# Shaping an antibody Fv against purine nucleoside phosphorylase

An arginine, long and positively charged, stands out on a patch of bacterial purine nucleoside phosphorylase that is otherwise rich in alanine and glycine. Here an antibody Fv is modelled against this target and altered step by step. All structures and effects on binding are computed, so they are plausible estimates rather than measurements.

Target sequence: MERILVSACLMGRKVRYDGGAKTSSDAWLAGWREEGRLVPFCPEVSGGLPVPRPAAEIEGGAGGAAVLAGAARVLATDGSDVTAEFLAGARGALAVARAHGIRMAVLKEGSPSCGALAVYDGTFQGRKLPGQGVTTALLEQHGIRVFSEEQVPEAAGYLRTLET

Starting Fv: VH: QVQLQQSGPGLVKPSGTLSLTCAVSGASISSVALWSWVRQSPGRGLEWIGGIWHDGFAEYSPSLKSRVTMSVDQPKNQFSLHLTSVTAADTAVYYCARTDRGKTYWGQGTLVTVSS VL: DIQLTQSPSSLSVSVGDRVTITCRASQAIGNNLAWYQQKPGKAPKLLLYAANKLASGVPSRFSGSGSGTDFTLTISSLQPEDFATYYCQHYYYLQFFGGGTKVEIK

Structure prediction before any mutation:
């Protein structure tokens, strides 16, 4: 049975920067939860960030690959540099995925760690650019396909290819 | 200012191990930056070998990863490259580098020749 | 592996010319592309990153454009110190360099 790494906040855990959750009502996720295939993980908390915490964005909207290459930083609204924590969290997600033989993930869209399709532009003004979070970029670089909660049907299709 | 000083032998026998060290001054190796090795062989241009972070997490070029390791020595403020089972194809100028937010600092370069 | 193809492989140009160098990725890489300048016997120098952002201390006559698979480096008015070899490099998945473009005096 294939296991799926999932953002902890999508499962109802109160780990977001504001202390909340983004619990998903998606029918596929509910079914996968009942099958026992979901592995919840929060890269930011695992990387040592508190709850609550200042919001963070990738410098210049550069995307997670740029952070992994040393070309950009992750900065919080209070001006602190949280790059090391984001990198540690991404590596923690990869380690958990490897330990459970995970080949796919469903992560929270729009997150500087977990976004699959978009990240904020680094201005803290709610503007998004196409791009991936730090964790998403690292996982995909290591052959783990990442979907967001906006792509769950696509994730279900991919799961079928892995189990056939 | 950040400076990178390379050391290591310039001649290695075929089947041997290429070993280079990059000593860092003006910054801590523990700082959040990517510490990399790049080489340039005659006629082939630039080739990324790999990069290592302060905590020892490393990524290597797929063509080299079976033969390459990198390490960080925090007490000595340096990082190192080891490439095993070398052949004449590994003859190149080797550079260490540090990448941080649109700045890249380079070592002086070391010509390593693989020859019997 | 994501391959980068630079063109042309060399240019013969004069001071003051507008120079355009292209880099094509075999797969989409977003804006995860850098440009380097290298002179003989020296380490490469970072010119641009994130496709179009100037590195520290780089003159504004250098500019970059593109995203996805097709990228361009432009030198708006070539100066004598710009005769060099130029490399693109992606960092989307691992890192790979293009084959280089030698810019030389006509």
């Amino acid at each position: 049975m294939e296991r799926i790494l999932v953002s902890a906040c999508l499962m109802g855990r109160k780990v977001r920067y504001d202390g909340g959750a983004k619990t998903s009502s998606d029918a596929w996720l509910a079914g996968w939860r009942e099958e026992g295939r979901l592995v919840p993980f929060c890269p930011e908390v695992s990387g040592g960030l508190p709850v609550p915490r200042p919001a963070a964005e990738i410098e210049g909207g550069a995307g997670g690959a740029a952070v992994l290459a040393g070309a950009a930083r992750v900065l919080a609204t209070d001006g602190s540099d949280v790059t090391a924590e984001f990198l540690a969290g991404a590596r923690g997600a990869l380690a958990v995925a490897r330990a459970h033989g995970i080949r796919m993930a469903v992560l929270k869209e729009g997150s500087p760690s977990c976004g699959a399709l978009a990240v904020y532009d680094g201005t803290f003004q709610g503007r998004k650019l196409p791009g991936q979070g730090v964790t998403t970029a690292l996982l995909e670089q290591h052959g783990i396909r990442v979907f967001s909660e906006e792509q769950v049907p696509e994730a279900a299709g991919y799961l079928r290819t892995l189990e056939t | 200012q950040v400076q990178l000083q390379q050391s290591g032998p310039g001649l290695v026998k075929p089947s041997g191990t290429l070993s280079l060290t990059c000593a860092v001054s003006g910054a801590s190796i523990s700082s959040v930056a990517l510490w990399s090795w790049v080489r340039q062989s005659p006629g082939r241009g630039l080739e990324w070998i790999g990069g290592i972070w302060h905590d020892g997490f490393a990524e290597y070029s797929p063509s080299l990863k079976s033969r390459v390791t990198m390490s960080v020595d925090q007490p000595k403020n340096q990082f190192s490259l080891h490439l095993t089972s070398v052949t004449a194809a590994d003859t190149a100028v080797y550079y260490c580098a540090r990448t941080d937010r649109g700045k890249t600092y380079w070592g002086q370069g070391t010509l390593v020749t693989v020859s019997s | 592996d994501i391959q980068l193809t630079q063109s042309p492989s060399s240019l013969s140009v004069s001071v003051g010319d507008r120079v355009t160098i292209t880099c094509r990725a075999s797969q989409a890489i977003g804006n995860n592309l850098a440009w380097y300048q290298q002179k003989p016997g020296k380490a490469p120098k970072l010119l641009l990153y994130a496709a179009n952002k100037l590195a520290s201390g780089v003159p504004s006559r250098f500019s970059g454009s593109g995203s996805g698979t097709d990228f361009t480096l432009t030198i708006s008015s070539l100066q004598p110190e710009d005769f060099a070899t130029y490399y693109c490099q992606h960092y989307y998945y691992l890192q790979f360099f293009g084959g280089g473009t030698k810019v030389e005096i006509k």

Residues are numbered sequentially along each chain, not by an antibody scheme, and binder residues are labelled heavy or light. Each step modifies the baseline, the best design so far. The first baseline is the starting Fv, which has no reliably predicted position on the target.

## Step 1. Heavy L34W

Heavy L34W, in CDR-H1, gives a poorer predicted binder. Tryptophan offers a much larger nonpolar surface than leucine, but the Fv finds no dependable placement with either residue, so contacts cannot explain the difference. Heavy Leu34 stays.

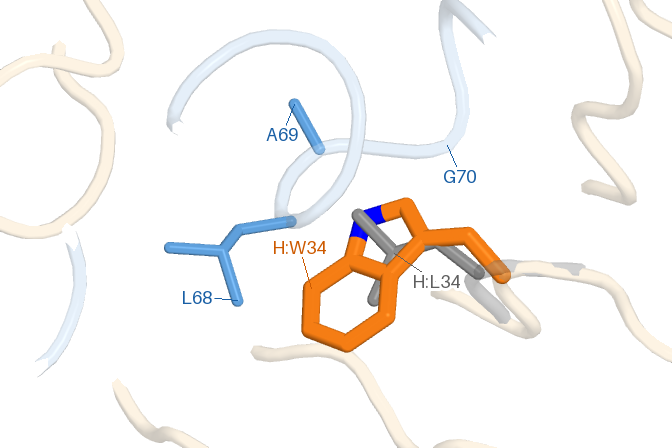
Heavy L34W near target Leu68, Ala69 and Gly70, with the old side chain in gray, the new one in orange and target residues in blue. Dashes in these pictures mark polar contacts in a single prediction; some don't hold up in repeat predictions, and the text doesn't count them.

## Step 2. Heavy R101F

With heavy R101F, in CDR-H3, predicted affinity rises sharply. The previously unsettled Fv now takes a defined position. Heavy Phe101 lies against target Glu59, Ala71, Ala72 and Arg73, and its backbone forms a hydrogen bond with that of target Gly70.

Alanines leave a shallow nonpolar surface that a flat ring can cover, and phenylalanine has less flexibility to lose on binding than arginine. Both properties may help to settle the complex. This design becomes the baseline.

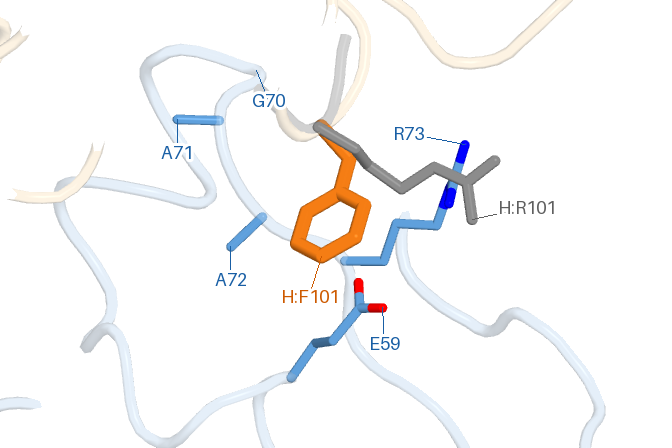
Heavy R101F with target Glu59, Gly70, Ala71, Ala72 and Arg73.

## Step 3. Light G30Y and Y92L

Light G30Y in CDR-L1 and light Y92L in CDR-L3 are together expected to enhance affinity. Light Gly30 had no persistent contact, whereas tyrosine rests on target Pro130, Gly131 and Gln132. Light Tyr92 lay against target Ala65 and made a backbone hydrogen bond to target Gln141; leucine only grazes target Ala65 and Gln132.

Hydrogen bonds appear from heavy Glu59 to target Gln141, from light Asn31 to the target Gly61 backbone, and from light Tyr93 to target Gln132. Heavy Asp100 loses its salt bridge with target Arg73, and light Tyr91 leaves target Ala71. Stacking tyrosine on proline is chemically attractive, but the two substitutions cannot be credited separately. Both enter the baseline.

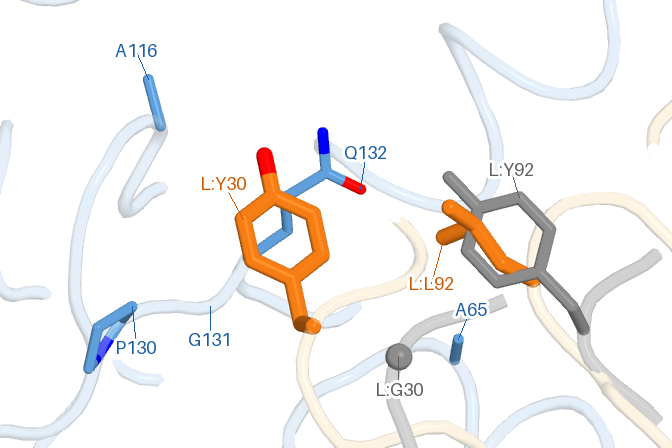
Light G30Y and Y92L with target Ala65, Ala116, Pro130, Gly131 and Gln132.

## Step 4. Heavy E59R

Heavy E59R, in CDR-H2, is expected to reduce affinity. The glutamate formed hydrogen bonds with target Gln141 and His142. Arginine keeps no lasting contact, and the Fv sits differently on the target. A carboxylate can accept hydrogen bonds from an amide and an imidazole, so a longer, positively charged donor is probably a poor match here. The baseline is unchanged.

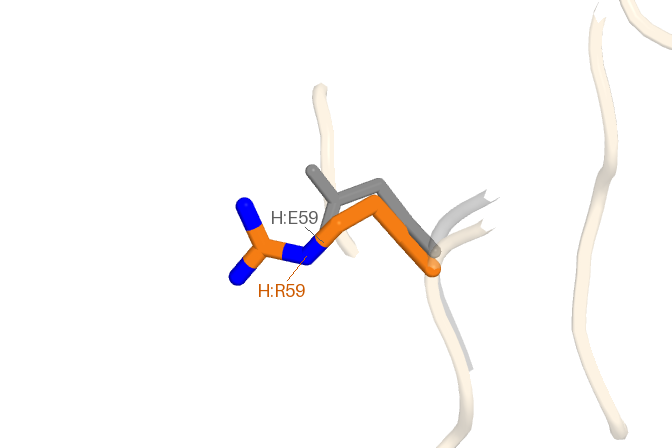
Heavy E59R, with the old binder laid onto the new pose and no target residue close enough to draw.

## Step 5. Light Y91R

Light Y91R, in CDR-L3, makes a much poorer predicted binder. The tyrosine covered Ala65, Ala66 and Ala69 on a target helix, while arginine rests against target Ala71 instead. Heavy Glu59 loses its hydrogen bonds to target Gln141 and His142, and heavy Thr99 leaves target Gly70.

New contacts from heavy Phe101 and light Asn32 evidently do not compensate. The likely difficulty is that alanine methyl groups suit a ring but offer nothing to balance a charge. Light Tyr91 is retained.

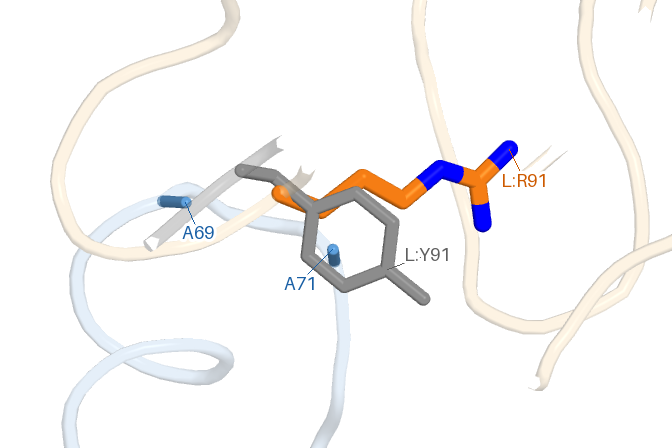
Light Y91R with target Ala69 and Ala71, the old binder laid onto the new pose.

## Step 6. Heavy L34Y and light Y93N

Predicted affinity falls when heavy L34Y in CDR-H1 is combined with light Y93N in CDR-L3. Heavy Tyr34 keeps the leucine's contact with target Ala69 and adds target Gly70. Light Tyr93 had formed hydrogen bonds with target Gln132 and Glu140 while lying along Glu140 and Gln141; the shorter asparagine retains only the contact with Gln141.

Heavy Glu59 and light Leu94 also lose their hydrogen bonds to target Gln141, although heavy Trp53 and light Leu92 form new bonds. The loss of tyrosine's reach at light 93 is a plausible cause, but either substitution could be responsible. Neither is kept.

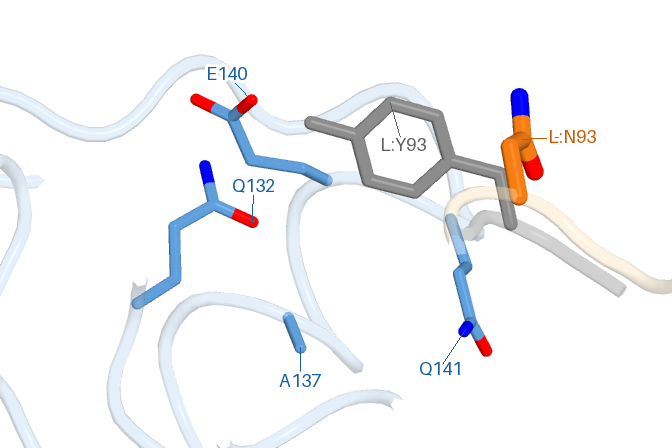
Light Y93N with target Gln132, Ala137, Glu140 and Gln141.

## Step 7. Heavy F101R

Heavy F101R, which restores the original CDR-H3 residue, is expected to hurt considerably. Arginine forms a salt bridge with target Glu59 and still touches target Arg73, and heavy Asp100 regains its salt bridge with Arg73. However, the ring's contacts with target Ala71 and Ala72 disappear, along with the backbone bond to target Gly70.

Farther away, light Tyr30 leaves target Gln132, and light Asn31 loses its bond to target Gly61. In this baseline, the added charge pairs apparently cannot replace a close fit to the alanine-bearing loop. Heavy Phe101 remains.

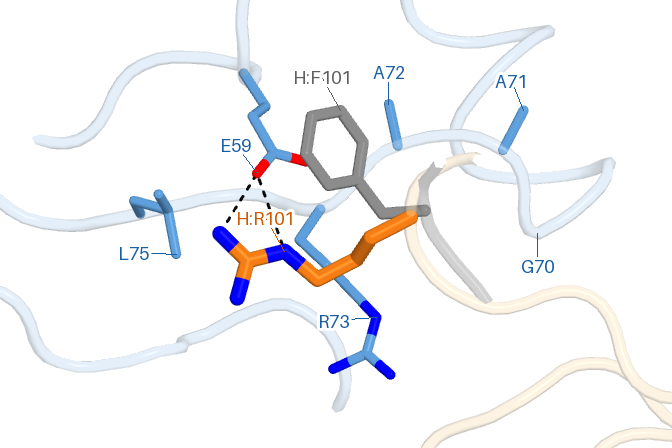
Heavy F101R with target Glu59, Gly70, Ala71, Ala72, Arg73 and Leu75.

## Step 8. Light L94F

Light L94F, in CDR-L3, leaves predicted affinity about the same. Both side chains lie against target Gln141, but the backbone hydrogen bond to that residue is lost, as is the bond from heavy Glu59. Heavy Val32 leaves target Thr83 and Ala84, while heavy Glu59 settles against target His142 and heavy Phe101 against target Gly70. The exchanges seem to balance, suggesting that these bonds to Gln141 are not indispensable. The baseline keeps leucine.

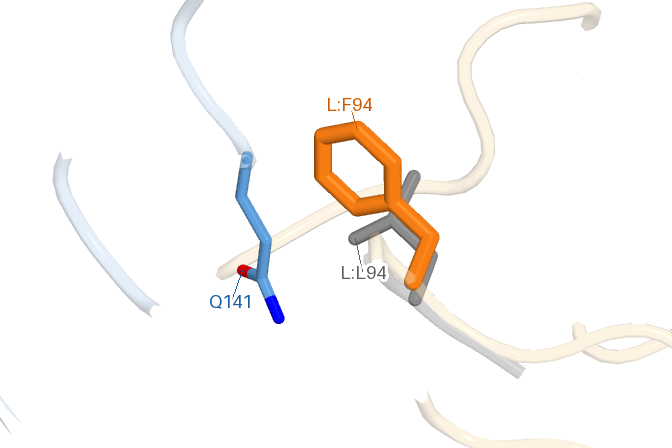
Light L94F beside target Gln141.

## Step 9. Light A50H

Light A50H, in CDR-L2, yields a much better predicted binder. Alanine made no consistent contact, but histidine reaches target Ala62 and Ala71, in the loops on either side of the alanine-rich helix. Its compact ring probably fills space that a methyl group left empty.

CDR-H3 adjusts as well. Heavy Thr99 gains target Ala71, and heavy Phe101 gains target Gly60 while giving up target Arg73 and the backbone bond to target Gly70. Light His50 joins the baseline.

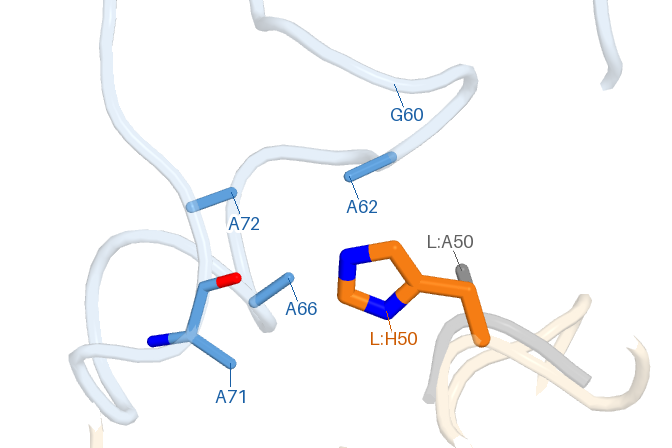
Light A50H with target Gly60, Ala62, Ala66, Ala71 and Ala72.

## Step 10. Light Y30R

Predicted affinity drops steeply with light Y30R in CDR-L1. Tyrosine spanned target Pro130, Gly131 and Gln132. Arginine forms hydrogen bonds to the backbone of target Gly61 and Pro130, but rests only against Pro130.

Heavy Phe101 recovers target Gly70 and Arg73 but leaves target Glu59, and heavy Val32 and Thr99 lose target Ala84 and Ala71, respectively. Broad coverage by a ring appears to be worth more here than hydrogen bonds from a flexible side chain. Light Tyr30 stays.

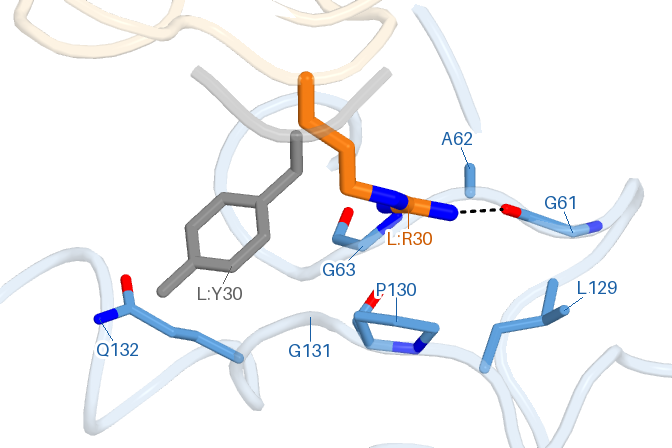
Light Y30R with target Gly61, Ala62, Gly63, Leu129, Pro130, Gly131 and Gln132.

## Step 11. Light Y91R

Light Y91R, now in the baseline containing light His50, is expected to reduce affinity greatly. Tyrosine lay on target Ala66 and Ala69; with arginine, the Fv can no longer be placed reliably at all. Together with step 5, this suggests that an uncharged ring over the helix helps to seat the whole binder. The substitution is discarded.

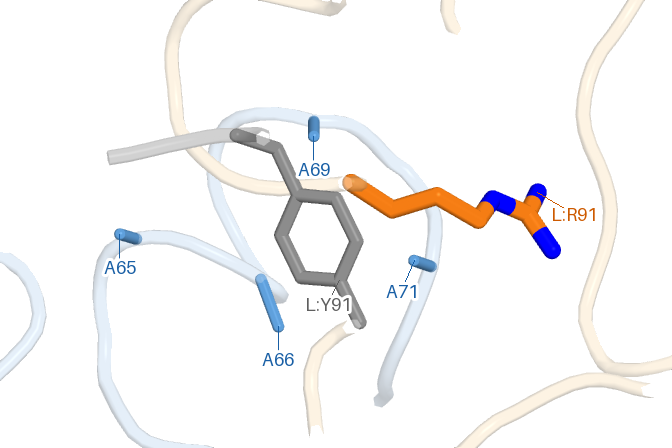
Light Y91R with target Ala65, Ala66, Ala69 and Ala71.

## Step 12. Heavy F57K

Heavy F57K, in CDR-H2, gives a far poorer predicted binder. Phenylalanine lay against target Arg91, whereas lysine has no stable partner. An aromatic face can interact favorably with arginine's positive group, which would tend to repel lysine.

The disruption extends to the hydrogen bonds from heavy Glu59 and light Leu94 to target Gln141, and from light Tyr93 to target Gln132, all of which are lost. The baseline retains heavy Phe57.

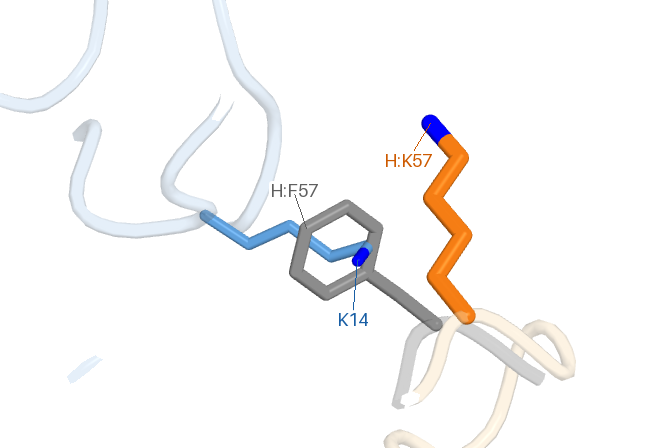
Heavy F57K with target Lys14, the old binder laid onto the new pose.

## Step 13. Heavy E59L

Heavy E59L, in CDR-H2, is expected to hurt badly. Leucine cannot reproduce the glutamate's hydrogen bonds to target Gln141 and His142, and it only brushes those residues and target Leu138. Heavy Phe57 gains Leu138, but heavy Trp53 leaves target Arg91, heavy Phe101 leaves target Gly60, and light Leu94 loses its backbone bond to Gln141.

Since both a positive and a nonpolar replacement lower predicted affinity, this position probably calls for a hydrogen-bond acceptor. Heavy Glu59 is kept.

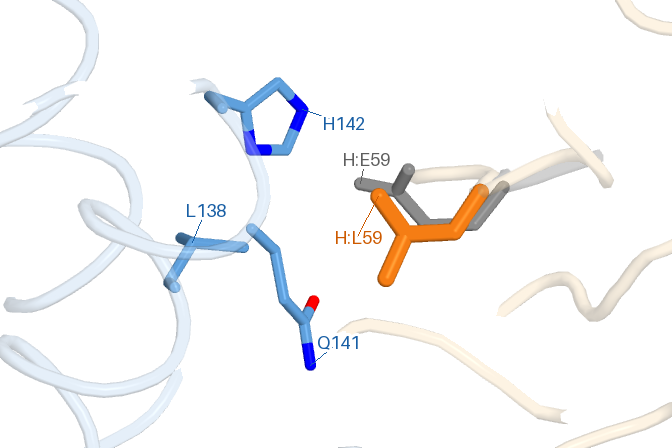
Heavy E59L with target Leu138, Gln141 and His142.

## Step 14. Heavy F101R

Heavy F101R, made with light His50 present, causes little change in predicted affinity. Arginine loses the ring's contact with target Gly60 but keeps target Glu59, Ala71 and Ala72. It adds a salt bridge with Glu59 and a backbone bond to target Gly70, at the cost of lying near the like charge of target Arg73. Heavy Asp100 pairs with Arg73, and smaller contacts shift elsewhere.

Unlike in step 7, arginine preserves the fit to the alanines, perhaps because light His50 supports the same loop. The effect of a substitution can thus depend on its neighbors. With no clear gain, the baseline stands.

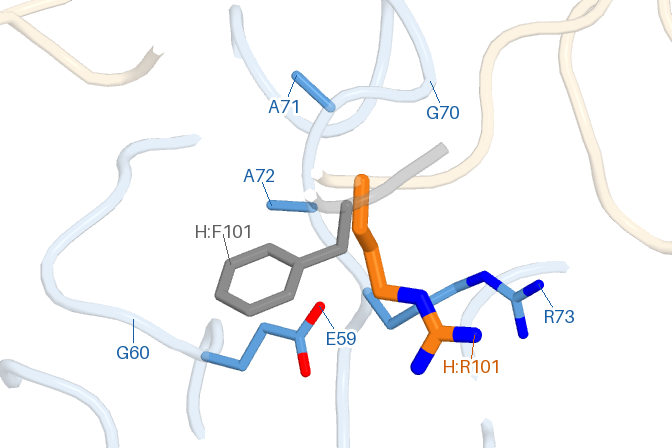
Heavy F101R with target Glu59, Gly60, Gly70, Ala71, Ala72 and Arg73.

## Step 15. Heavy F101Y

Heavy F101Y, in CDR-H3, is about as good a predicted binder as the baseline. Tyrosine keeps target Glu59 and gains target Arg73, but leaves target Gly60, Ala71 and Ala72. The contacts do not explain why this costs so little, although it fits the idea that heavy 101 matters less once light His50 is present. Phenylalanine stays.

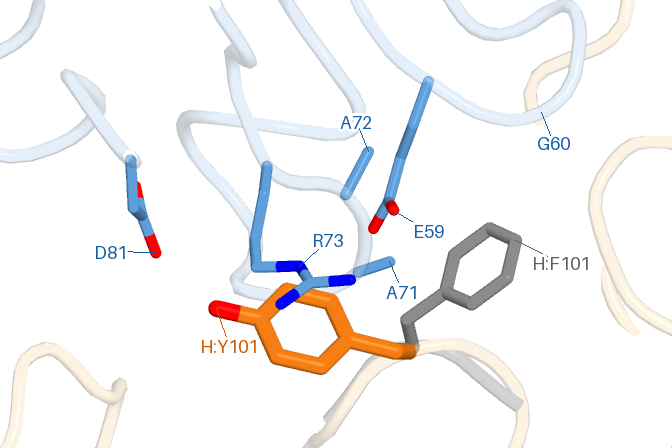
Heavy F101Y with target Glu59, Gly60, Ala71, Ala72, Arg73 and Asp81.

## The resulting design

The best design is the baseline from step 9, carrying heavy R101F and light G30Y, Y92L and A50H. It is a far better predicted binder than the starting Fv, and its interface is modelled with confidence.

Final Fv: VH: QVQLQQSGPGLVKPSGTLSLTCAVSGASISSVALWSWVRQSPGRGLEWIGGIWHDGFAEYSPSLKSRVTMSVDQPKNQFSLHLTSVTAADTAVYYCARTDFGKTYWGQGTLVTVSS VL: DIQLTQSPSSLSVSVGDRVTITCRASQAIYNNLAWYQQKPGKAPKLLLYHANKLASGVPSRFSGSGSGTDFTLTISSLQPEDFATYYCQHYLYLQFFGGGTKVEIK

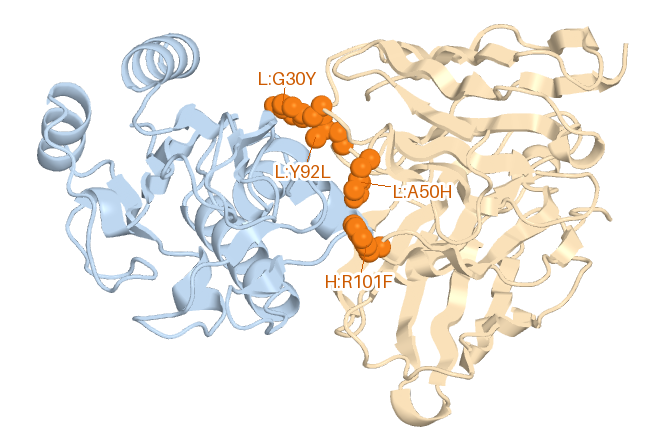
The final complex, with the target in pale blue, the binder in pale orange and side chains that differ from the start as orange spheres.

## What this target wants from a binder

The predictions favor rings over the target's small residues: light Tyr91 on Ala66 and Ala69, light His50 against Ala62 and Ala71, and light Tyr30 along Pro130 to Gln132. Phenylalanine at heavy 101 suits the loop bearing target Ala71 and Ala72, though tyrosine and arginine do about as well when light His50 is present.

At the polar parts of the site, they favor an acceptor, heavy Glu59, facing target Gln141 and His142, and an aromatic residue, heavy Phe57, against target Arg91. Heavy Trp53 and Asp55 also engage that arginine in the model, but neither is tested by substitution. Light Tyr93, which reaches target Gln132 and Glu140, seems worth keeping, although it is changed only as part of a pair. Light 94 tolerates leucine or phenylalanine.

The predictions disfavor arginine at light 30, light 91 and heavy 59, lysine at heavy 57, leucine at heavy 59 and, less certainly, larger residues at heavy 34. On this surface, a new salt bridge or hydrogen bond is not expected to help if it costs the close fit of a ring.